Side-chain replacements in a minibinder against a Streptosporangium PASTA domain-containing protein

The target is a PASTA domain-containing protein from Streptosporangium, and the sequence used may be a single domain of it. The site lies mainly on β-strands, where hydrophobic side chains sit among charged and polar ones, and extends onto nearby loops and a short helical segment.

Target sequence: MLLLATACTGGGPSLDEAAEVLAADARKLESLHPAVDKKVVDETGDGNDDFASCSNDDTALRVYQVTGNLKEGTQPIPAEQADLYGRPLRDKLKEIGYTIDRNSSWAQPGRSVSILRKQDPGITFIVLVQTSQPNVEIIGKTDCLPAPRRSERGSG

Starting minibinder, 82 residues: MVFQIIATLLQAVNDPEDLREAKRLFRKFPYDDDDDDDDEERYSKKNIKKLIKFVKRVGEKYGIDPEEVEAALAFLERLANQ

Predicted structure:
Amino acid sequence: MLLLATACTGGGPSLDEAAEVLAADARKLESLHPAVDKKVVDETGDGNDDFASCSNDDTALRVYQVTGNLKEGTQPIPAEQADLYGRPLRDKLKEIGYTIDRNSSWAQPGRSVSILRKQDPGITFIVLVQTSQPNVEIIGKTDCLPAPRRSERGSG
Amino acid sequence: MVFQIIATLLQAVNDPEDLREAKRLFRKFPYDDDDDDDDEERYSKKNIKKLIKFVKRVGEKYGIDPEEVEAALAFLERLANQ
Repeated sequence: MLLLATACTGGGPSLDEAAEVLAADARKLESLHPAVDKKVVDETGDGNDDFASCSNDDTALRVYQVTGNLKEGTQPIPAEQADLYGRPLRDKLKEIGYTIDRNSSWAQPGRSVSILRKQDPGITFIVLVQTSQPNVEIIGKTDCLPAPRRSERGSG
Repeated sequence: MVFQIIATLLQAVNDPEDLREAKRLFRKFPYDDDDDDDDEERYSKKNIKKLIKFVKRVGEKYGIDPEEVEAALAFLERLANQ
């Protein structure tokens, strides 16, 4: 039997580790996203380190975003129903370890905004639902985390 | 504190262009717990300046409480001048 995998390579999670968790968590939400025309911008993979958003040269963050619209016949969504479409997403995130950091239902323009947070690794999601387009959007991002550069051999 | 400012903006703006900018800022700023406001060295000054401009513009446009806007700007200006 194999011993535990080499789980502890450092004191805390690396950006790569957090990005894998972000991508896995985002995939668990995809089947619950009610939109029919989802557009995914997946920046969780290698090559998408955002050092500029972090003040430390050795840390970066990565992002996942999916935006979509409900079927045309169901729009505009009545403002009081925004929570109906957001709740399955929030409930799934809570099931997999997130807690509500901030939850606001705004009637202008019939928008529901929820921010959910998970530690170890630090990941934050926004679940946004609104009556106008885009109807449903999920944005997830990692904390600024160590992002070692493997080599700069390409620069000569 | 910075993240709280961005969250407030996400909830306050209406126009699609303003919402896109608020989402862009959300992507560009690391999460900050409310435990410690001394994380000033963790923020890009370029991004803080963009946030200052955005707060000024949308605070006036959407009638956000002037006292809240002034407090946010004072805080962000201090960060930008570190």

All structures and binding outcomes here are computed, not measured. Each design is compared with the parent sequence, meaning the best one so far, and its replacements are carried forward only where stated.

The first design makes P16E in the binder's second helix, where Pro16 has no steady contact with the target. With P16E applied, predicted binding is maintained. Glu16 also finds no partner, which probably explains the lack of effect.

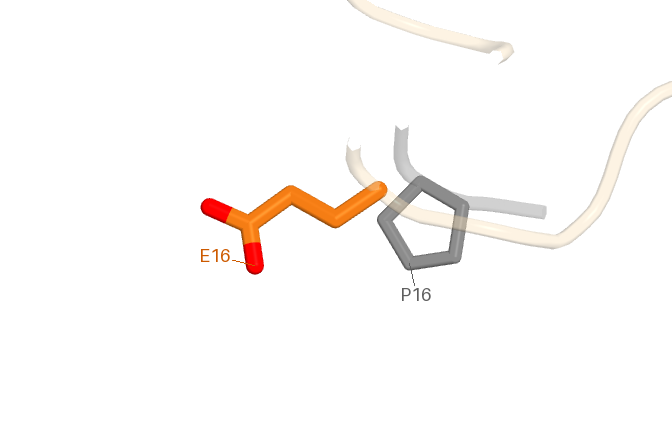
Close-up of P16E, with the old side chain gray and the new one orange; target residues, blue in other close-ups, are too distant to be drawn. Dashes in these pictures mark polar contacts in a single prediction; the description keeps to bonds found in a majority of the models.

R27H replaces a second-helix arginine that forms a salt bridge with target Glu43, lies against Val63 and hydrogen-bonds to Gln65. When it comes to R27H, modelled binding gets worse. No reliable pose emerges. Histidine is shorter and mostly uncharged, so it likely cannot reproduce these interactions.

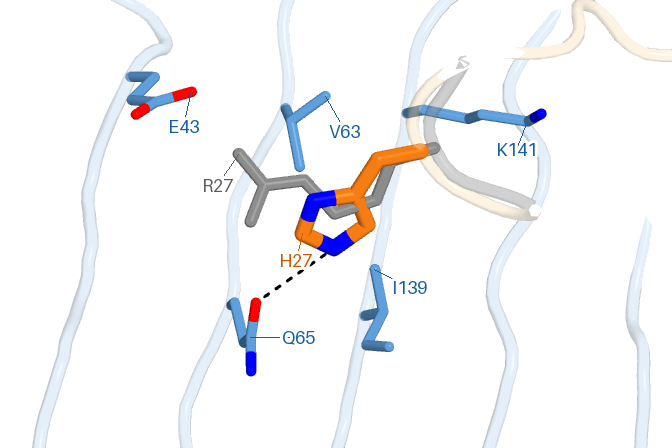
R27H with target Glu43, Val63 and Gln65.

R27D puts aspartate in place of the same arginine. Binding of this variant is expected to decrease sharply relative to the parent sequence. The binder again cannot be placed with confidence. A negative charge near target Glu43 plausibly adds repulsion to the loss of the salt bridge.

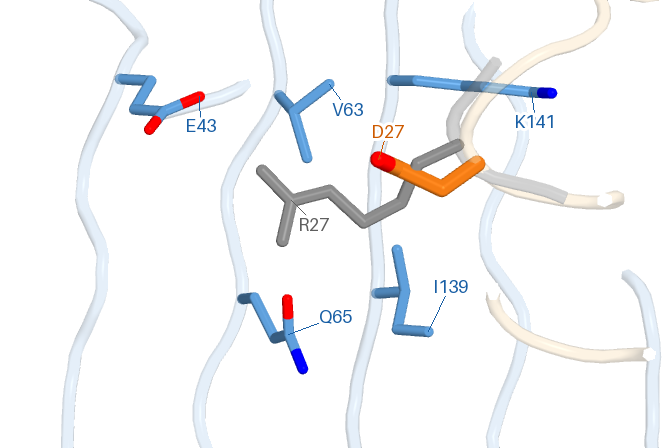
R27D with target Glu43, Val63 and Gln65.

E41M alters a binder loop residue that makes a backbone hydrogen bond to target Ser55. Predicted binding with E41M holds. Met41 keeps that bond, suggesting that the side chain matters little.

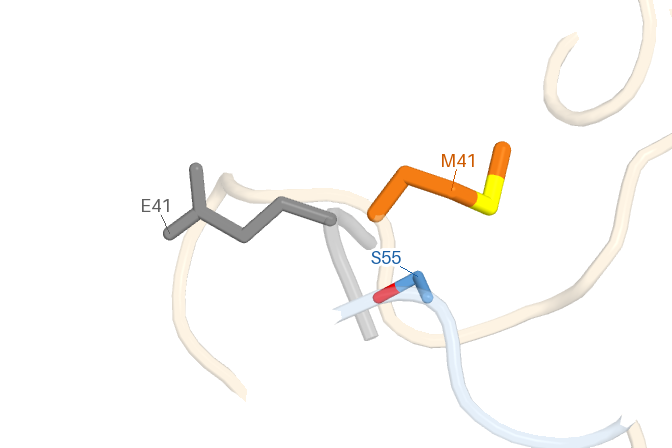
E41M with target Ser55.

The next design pairs Q11N with F29H. Binder Gln11, in the first helix, touches target Val113, while binder Phe29, in a loop, makes a backbone hydrogen bond to target Lys141. With both applied, binding is predicted to be maintained. Asn11 contacts target Trp106 and makes a backbone hydrogen bond to Gln108, and His29 retains the Lys141 bond. The new contacts may offset the old one, although neither replacement is tested alone.

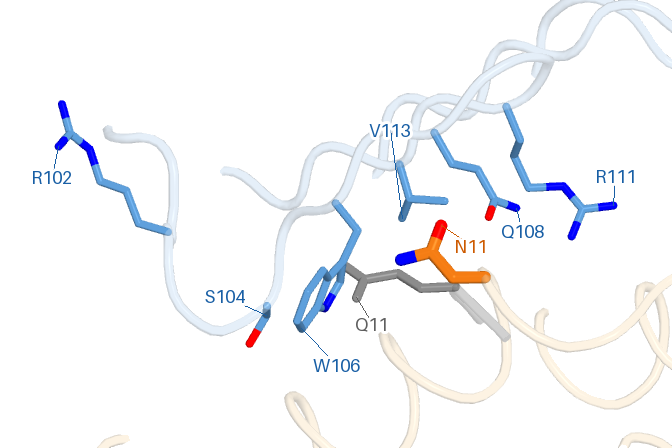
Q11N with target Trp106, Gln108 and Val113.

L19I changes a second-helix leucine that only grazes target Arg111, Leu128 and Gln130. In this case, modelled binding gets better, and L19I enters the parent sequence. Ile19 has no steady target contact, but the pose shifts. Binder Gln4 meets target Asn103, and binder Ala7 meets target Ser104 and makes a backbone hydrogen bond to Trp106, while some packing against target Val113, Thr124 and Ile139 is lost. The benefit seems indirect, perhaps because the β-branched side chain changes how the helices sit.

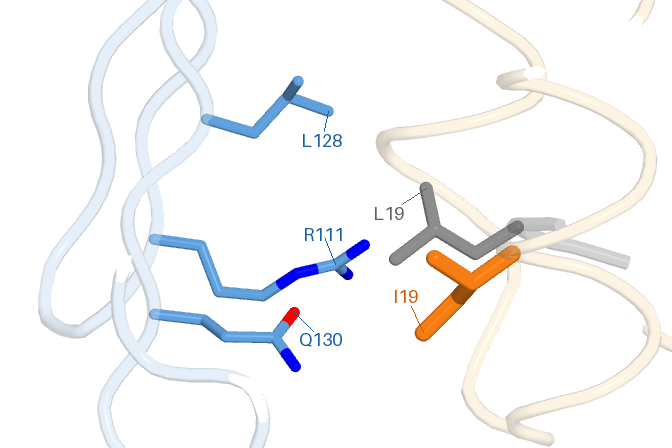
L19I with target Arg111, Leu128 and Gln130.

Q11H replaces a glutamine that now rests against target Trp106 and makes a backbone hydrogen bond to Arg111. Binding of this variant is expected to decrease. His11 keeps both interactions and adds a hydrogen bond to target Gln108, and packing is gained elsewhere, so the contacts do not explain the decline.

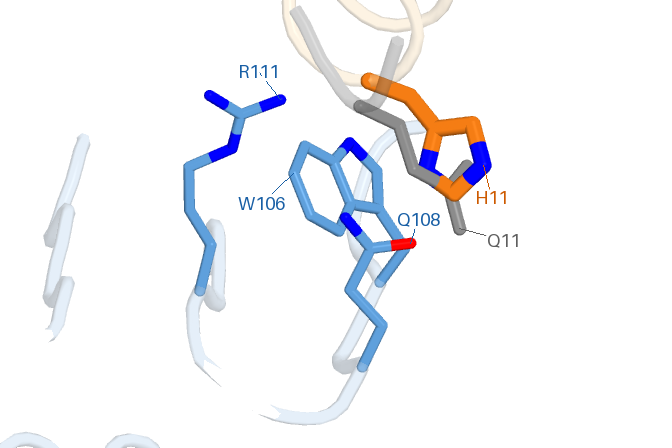
Q11H with target Trp106, Gln108 and Arg111.

R42Q removes the charge from a binder loop residue that makes a backbone hydrogen bond to target Ser55. Predicted binding with R42Q improves, and the replacement is carried forward. Gln42 only brushes Ser55 in this model, leaving the gain without an evident structural cause.

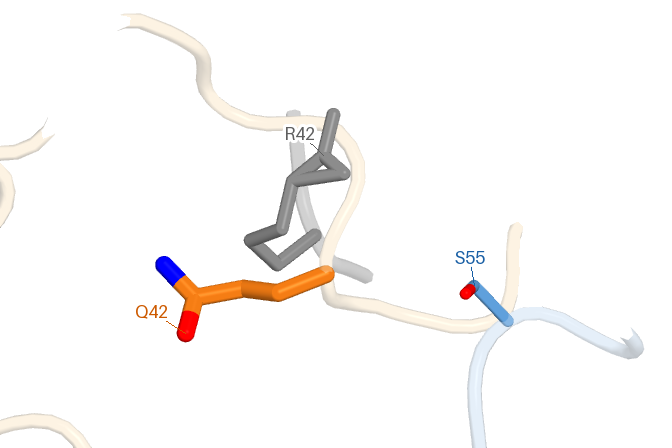
R42Q with target Ser55.

K23M and P30Q are made together. Binder Lys23, in the second helix, lies against target Leu128 and forms a salt bridge with Glu137, and binder Pro30, in the following loop, touches target Cys144. With the pair applied, predicted binding is enhanced, and both join the parent sequence. Met23 gives up the salt bridge but spreads across target Ile126, Leu128, Glu137 and Ile139. Gln30 stays against Cys144 and hydrogen-bonds to its backbone. A better match to the largely hydrophobic strand surface, the added hydrogen bond, or both could be responsible.

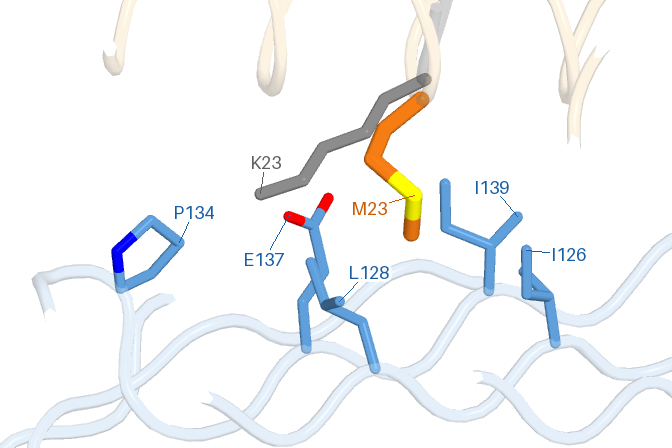
K23M with target Ile126, Leu128, Glu137 and Ile139.

Another design combines Q11N with F29R. Binder Gln11 now touches target Trp106 and forms side-chain and backbone hydrogen bonds with Gln108, while binder Phe29 keeps its backbone bond to target Lys141. For this pair, modelled binding gets much worse, and no dependable pose is found. The earlier tolerance of Asn11 casts suspicion on Arg29, which Lys141 might repel, but the parent sequence has since changed and the effects cannot be separated.

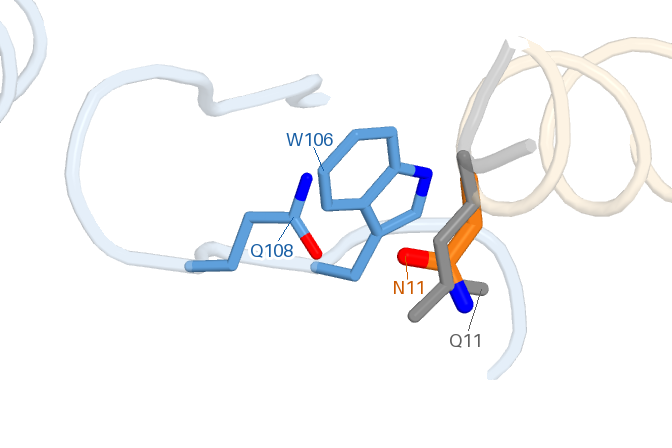
Q11N with target Trp106 and Gln108.

Y31E and D33E both fall in the binder's long loop. Tyr31 hydrogen-bonds to target Asp101 and lies against it, Arg117 and Thr124, whereas binder Asp33 scarcely reaches target Gln119. Binding of this variant is expected to decrease steeply, and its placement is uncertain. Losing the aromatic ring and bringing an acid near Asp101 is a plausible cause, though D33E may contribute.

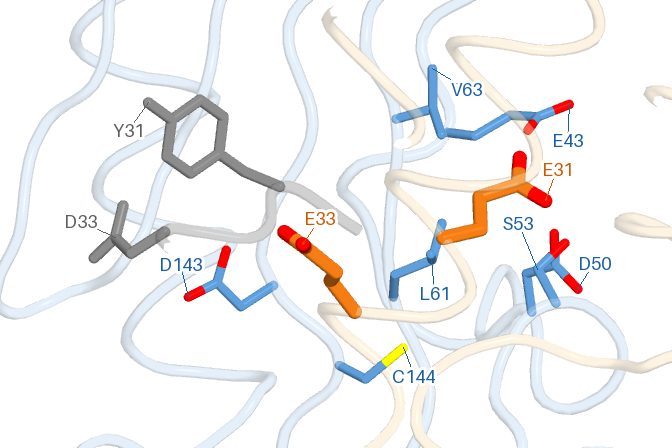
Y31E and D33E laid onto the parent's pose, with target residues including Glu43, Asp50, Ser53 and Cys144.

Q11M exchanges the glutamine beside target Trp106 and Gln108 for a nonpolar residue of similar length. Predicted binding with Q11M worsens. Met11 touches both residues and keeps the backbone bond to Gln108, but the side-chain hydrogen bond disappears, as does a contact between binder Ile19 and target Arg111. Since histidine also fares poorly, the preference may be for an amide rather than for polarity alone.

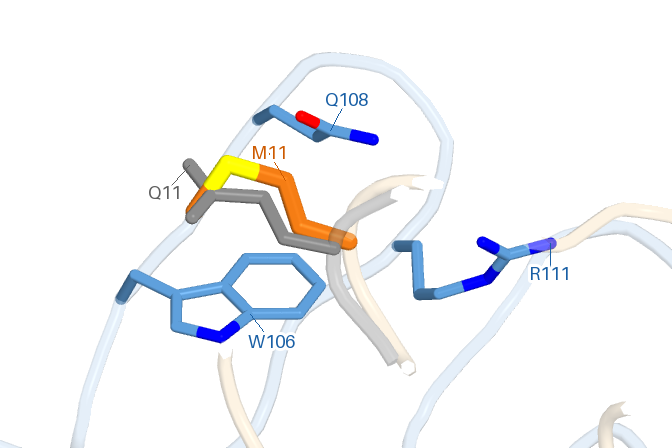
Q11M with target Trp106, Gln108 and Arg111.

F26M replaces a second-helix phenylalanine seated on target Thr124, Ile126, Ile139 and Lys141. With F26M applied, predicted binding is greatly reduced. Met26 touches target Ile115 and Ile126 and makes a backbone hydrogen bond to Lys141, while binder Met23 loses contact with Ile126. A flexible chain probably cannot cover this surface as a broad, rigid ring does.

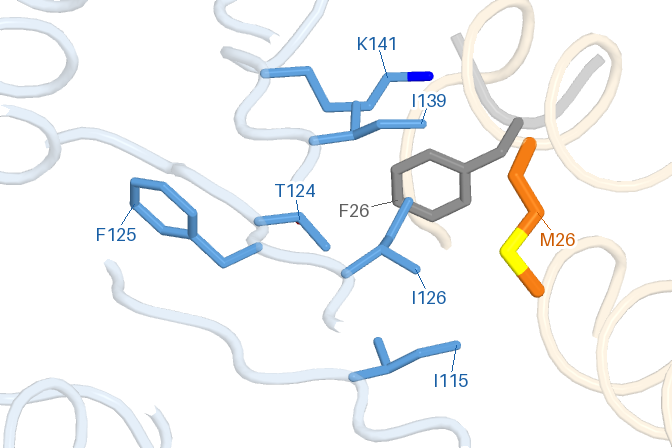
F26M with target Ile115, Thr124, Ile126, Ile139 and Lys141.

R20Q changes a second-helix arginine with no persistent target contact. Here, modelled binding stays where it was. Gln20 gains a hydrogen bond to target Glu137, which may do little more than replace bonds to water.

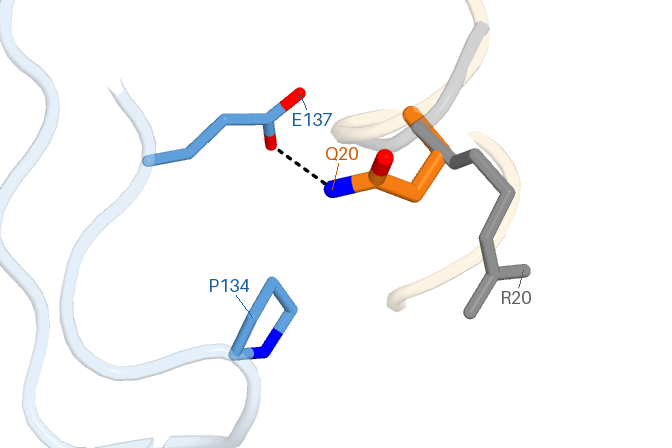
R20Q with target Pro134 and Glu137.

M23L replaces the methionine spanning target Ile126, Leu128, Glu137 and Ile139. Binding of this variant is expected to stay level with the parent sequence. Leu23 reaches only Glu137 and Ile139, but binder Leu10 now meets target Leu128, possibly compensating.

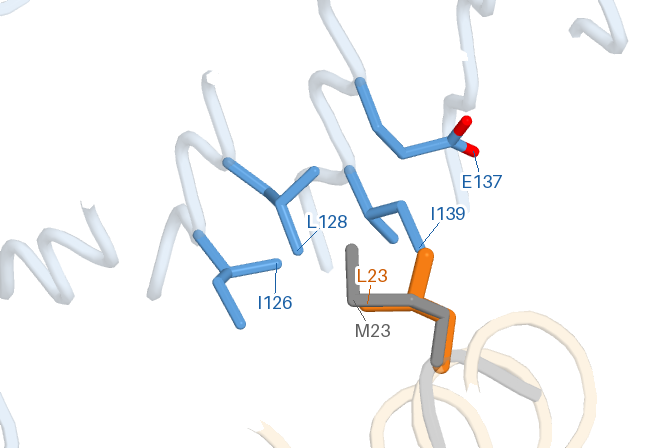
M23L with target Ile126, Leu128, Glu137 and Ile139.

Q11I puts isoleucine in place of the glutamine that touches target Trp106 and hydrogen-bonds to Gln108. Predicted binding with Q11I worsens greatly, and the complex has no trustworthy pose. Isoleucine lacks the amide, and its β-branching may also fit this helical position poorly.

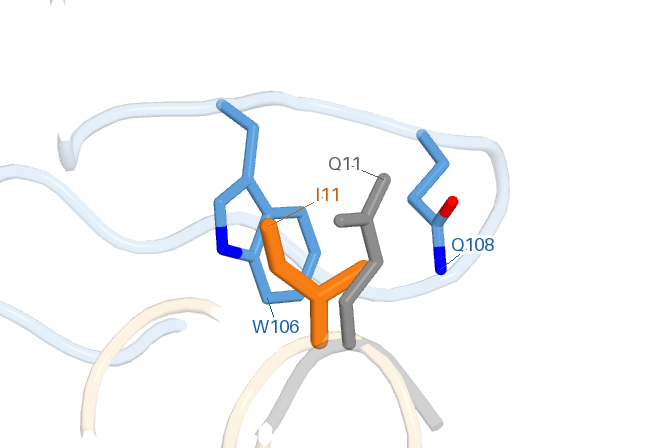
Q11I laid onto the parent's pose, with target Trp106 and Gln108.

E40A trims a binder loop glutamate that has no stable partner on the target. With E40A applied, predicted binding is maintained. Ala40 is likewise unengaged, consistent with a position outside the interface.

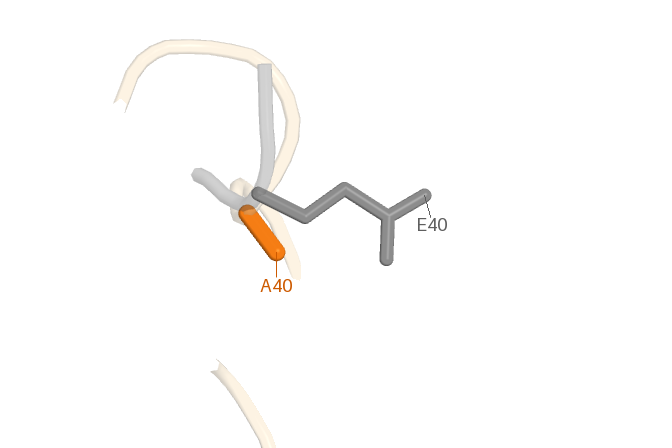
E40A, with no target residue near enough to be drawn.

A7S adds a hydroxyl to a first-helix alanine that touches target Ser104 and makes a backbone hydrogen bond to Trp106. When it comes to A7S, modelled binding gets better, and the replacement is kept. Ser7 preserves those contacts and adds hydrogen bonds to Trp106 and to the Ser104 backbone, while packing rearranges around binder Phe3, Leu10, Met23 and Phe26. The hydroxyl likely satisfies nearby polar groups while adding little bulk.

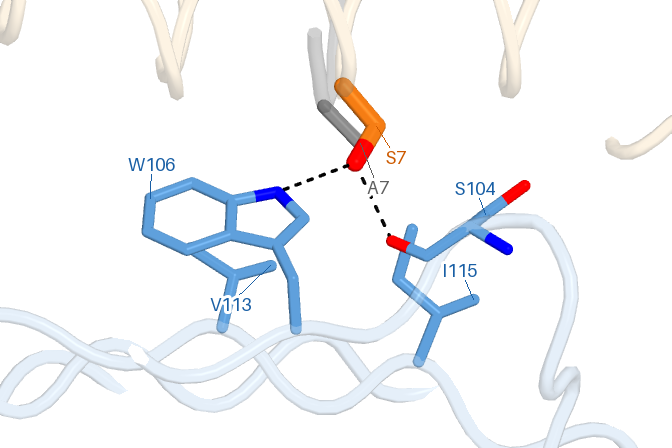
A7S with target Ser104, Trp106, Val113 and Ile115.

The best design overall carries A7S, L19I, K23M, P30Q and R42Q. It is predicted to bind far better than the starting minibinder, and its interface is modelled with confidence.

Final sequence: MVFQIISTLLQAVNDPEDIREAMRLFRKFQYDDDDDDDDEEQYSKKNIKKLIKFVKRVGEKYGIDPEEVEAALAFLERLANQ

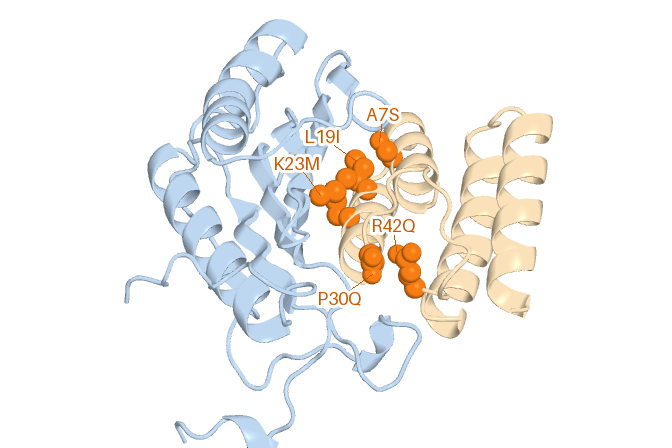
The whole final complex, with the target pale blue, the binder pale orange and side chains that differ from the start as orange spheres.

The predictions favor a binder that covers the target's hydrophobic strand surface and makes specific polar contacts around it. Binder Phe3, Leu10, Met23 and Phe26 together cover target Val113, Ile115, Ile126, Leu128 and Ile139, with an aromatic ring preferred at position 26 and either methionine or leucine accepted at 23. Around this patch, the favored binder residues are a long, positive arginine at 27 for target Glu43 and Gln65, a small hydroxyl at 7 for target Ser104 and Trp106, and glutamine at 11 beside Trp106. Tyrosine at 31, facing target Asp101, and glutamine at 30, facing target Cys144, are supported only by paired replacements. Isoleucine at 19 and glutamine at 42 are also favored, for less evident reasons.

The replacements tried at binder positions 16, 20, 40 and 41 make little predicted difference. The models disfavor histidine and especially aspartate at 27, methionine at 26, and histidine, methionine and especially isoleucine at 11, as well as the pairs Q11N with F29R and Y31E with D33E.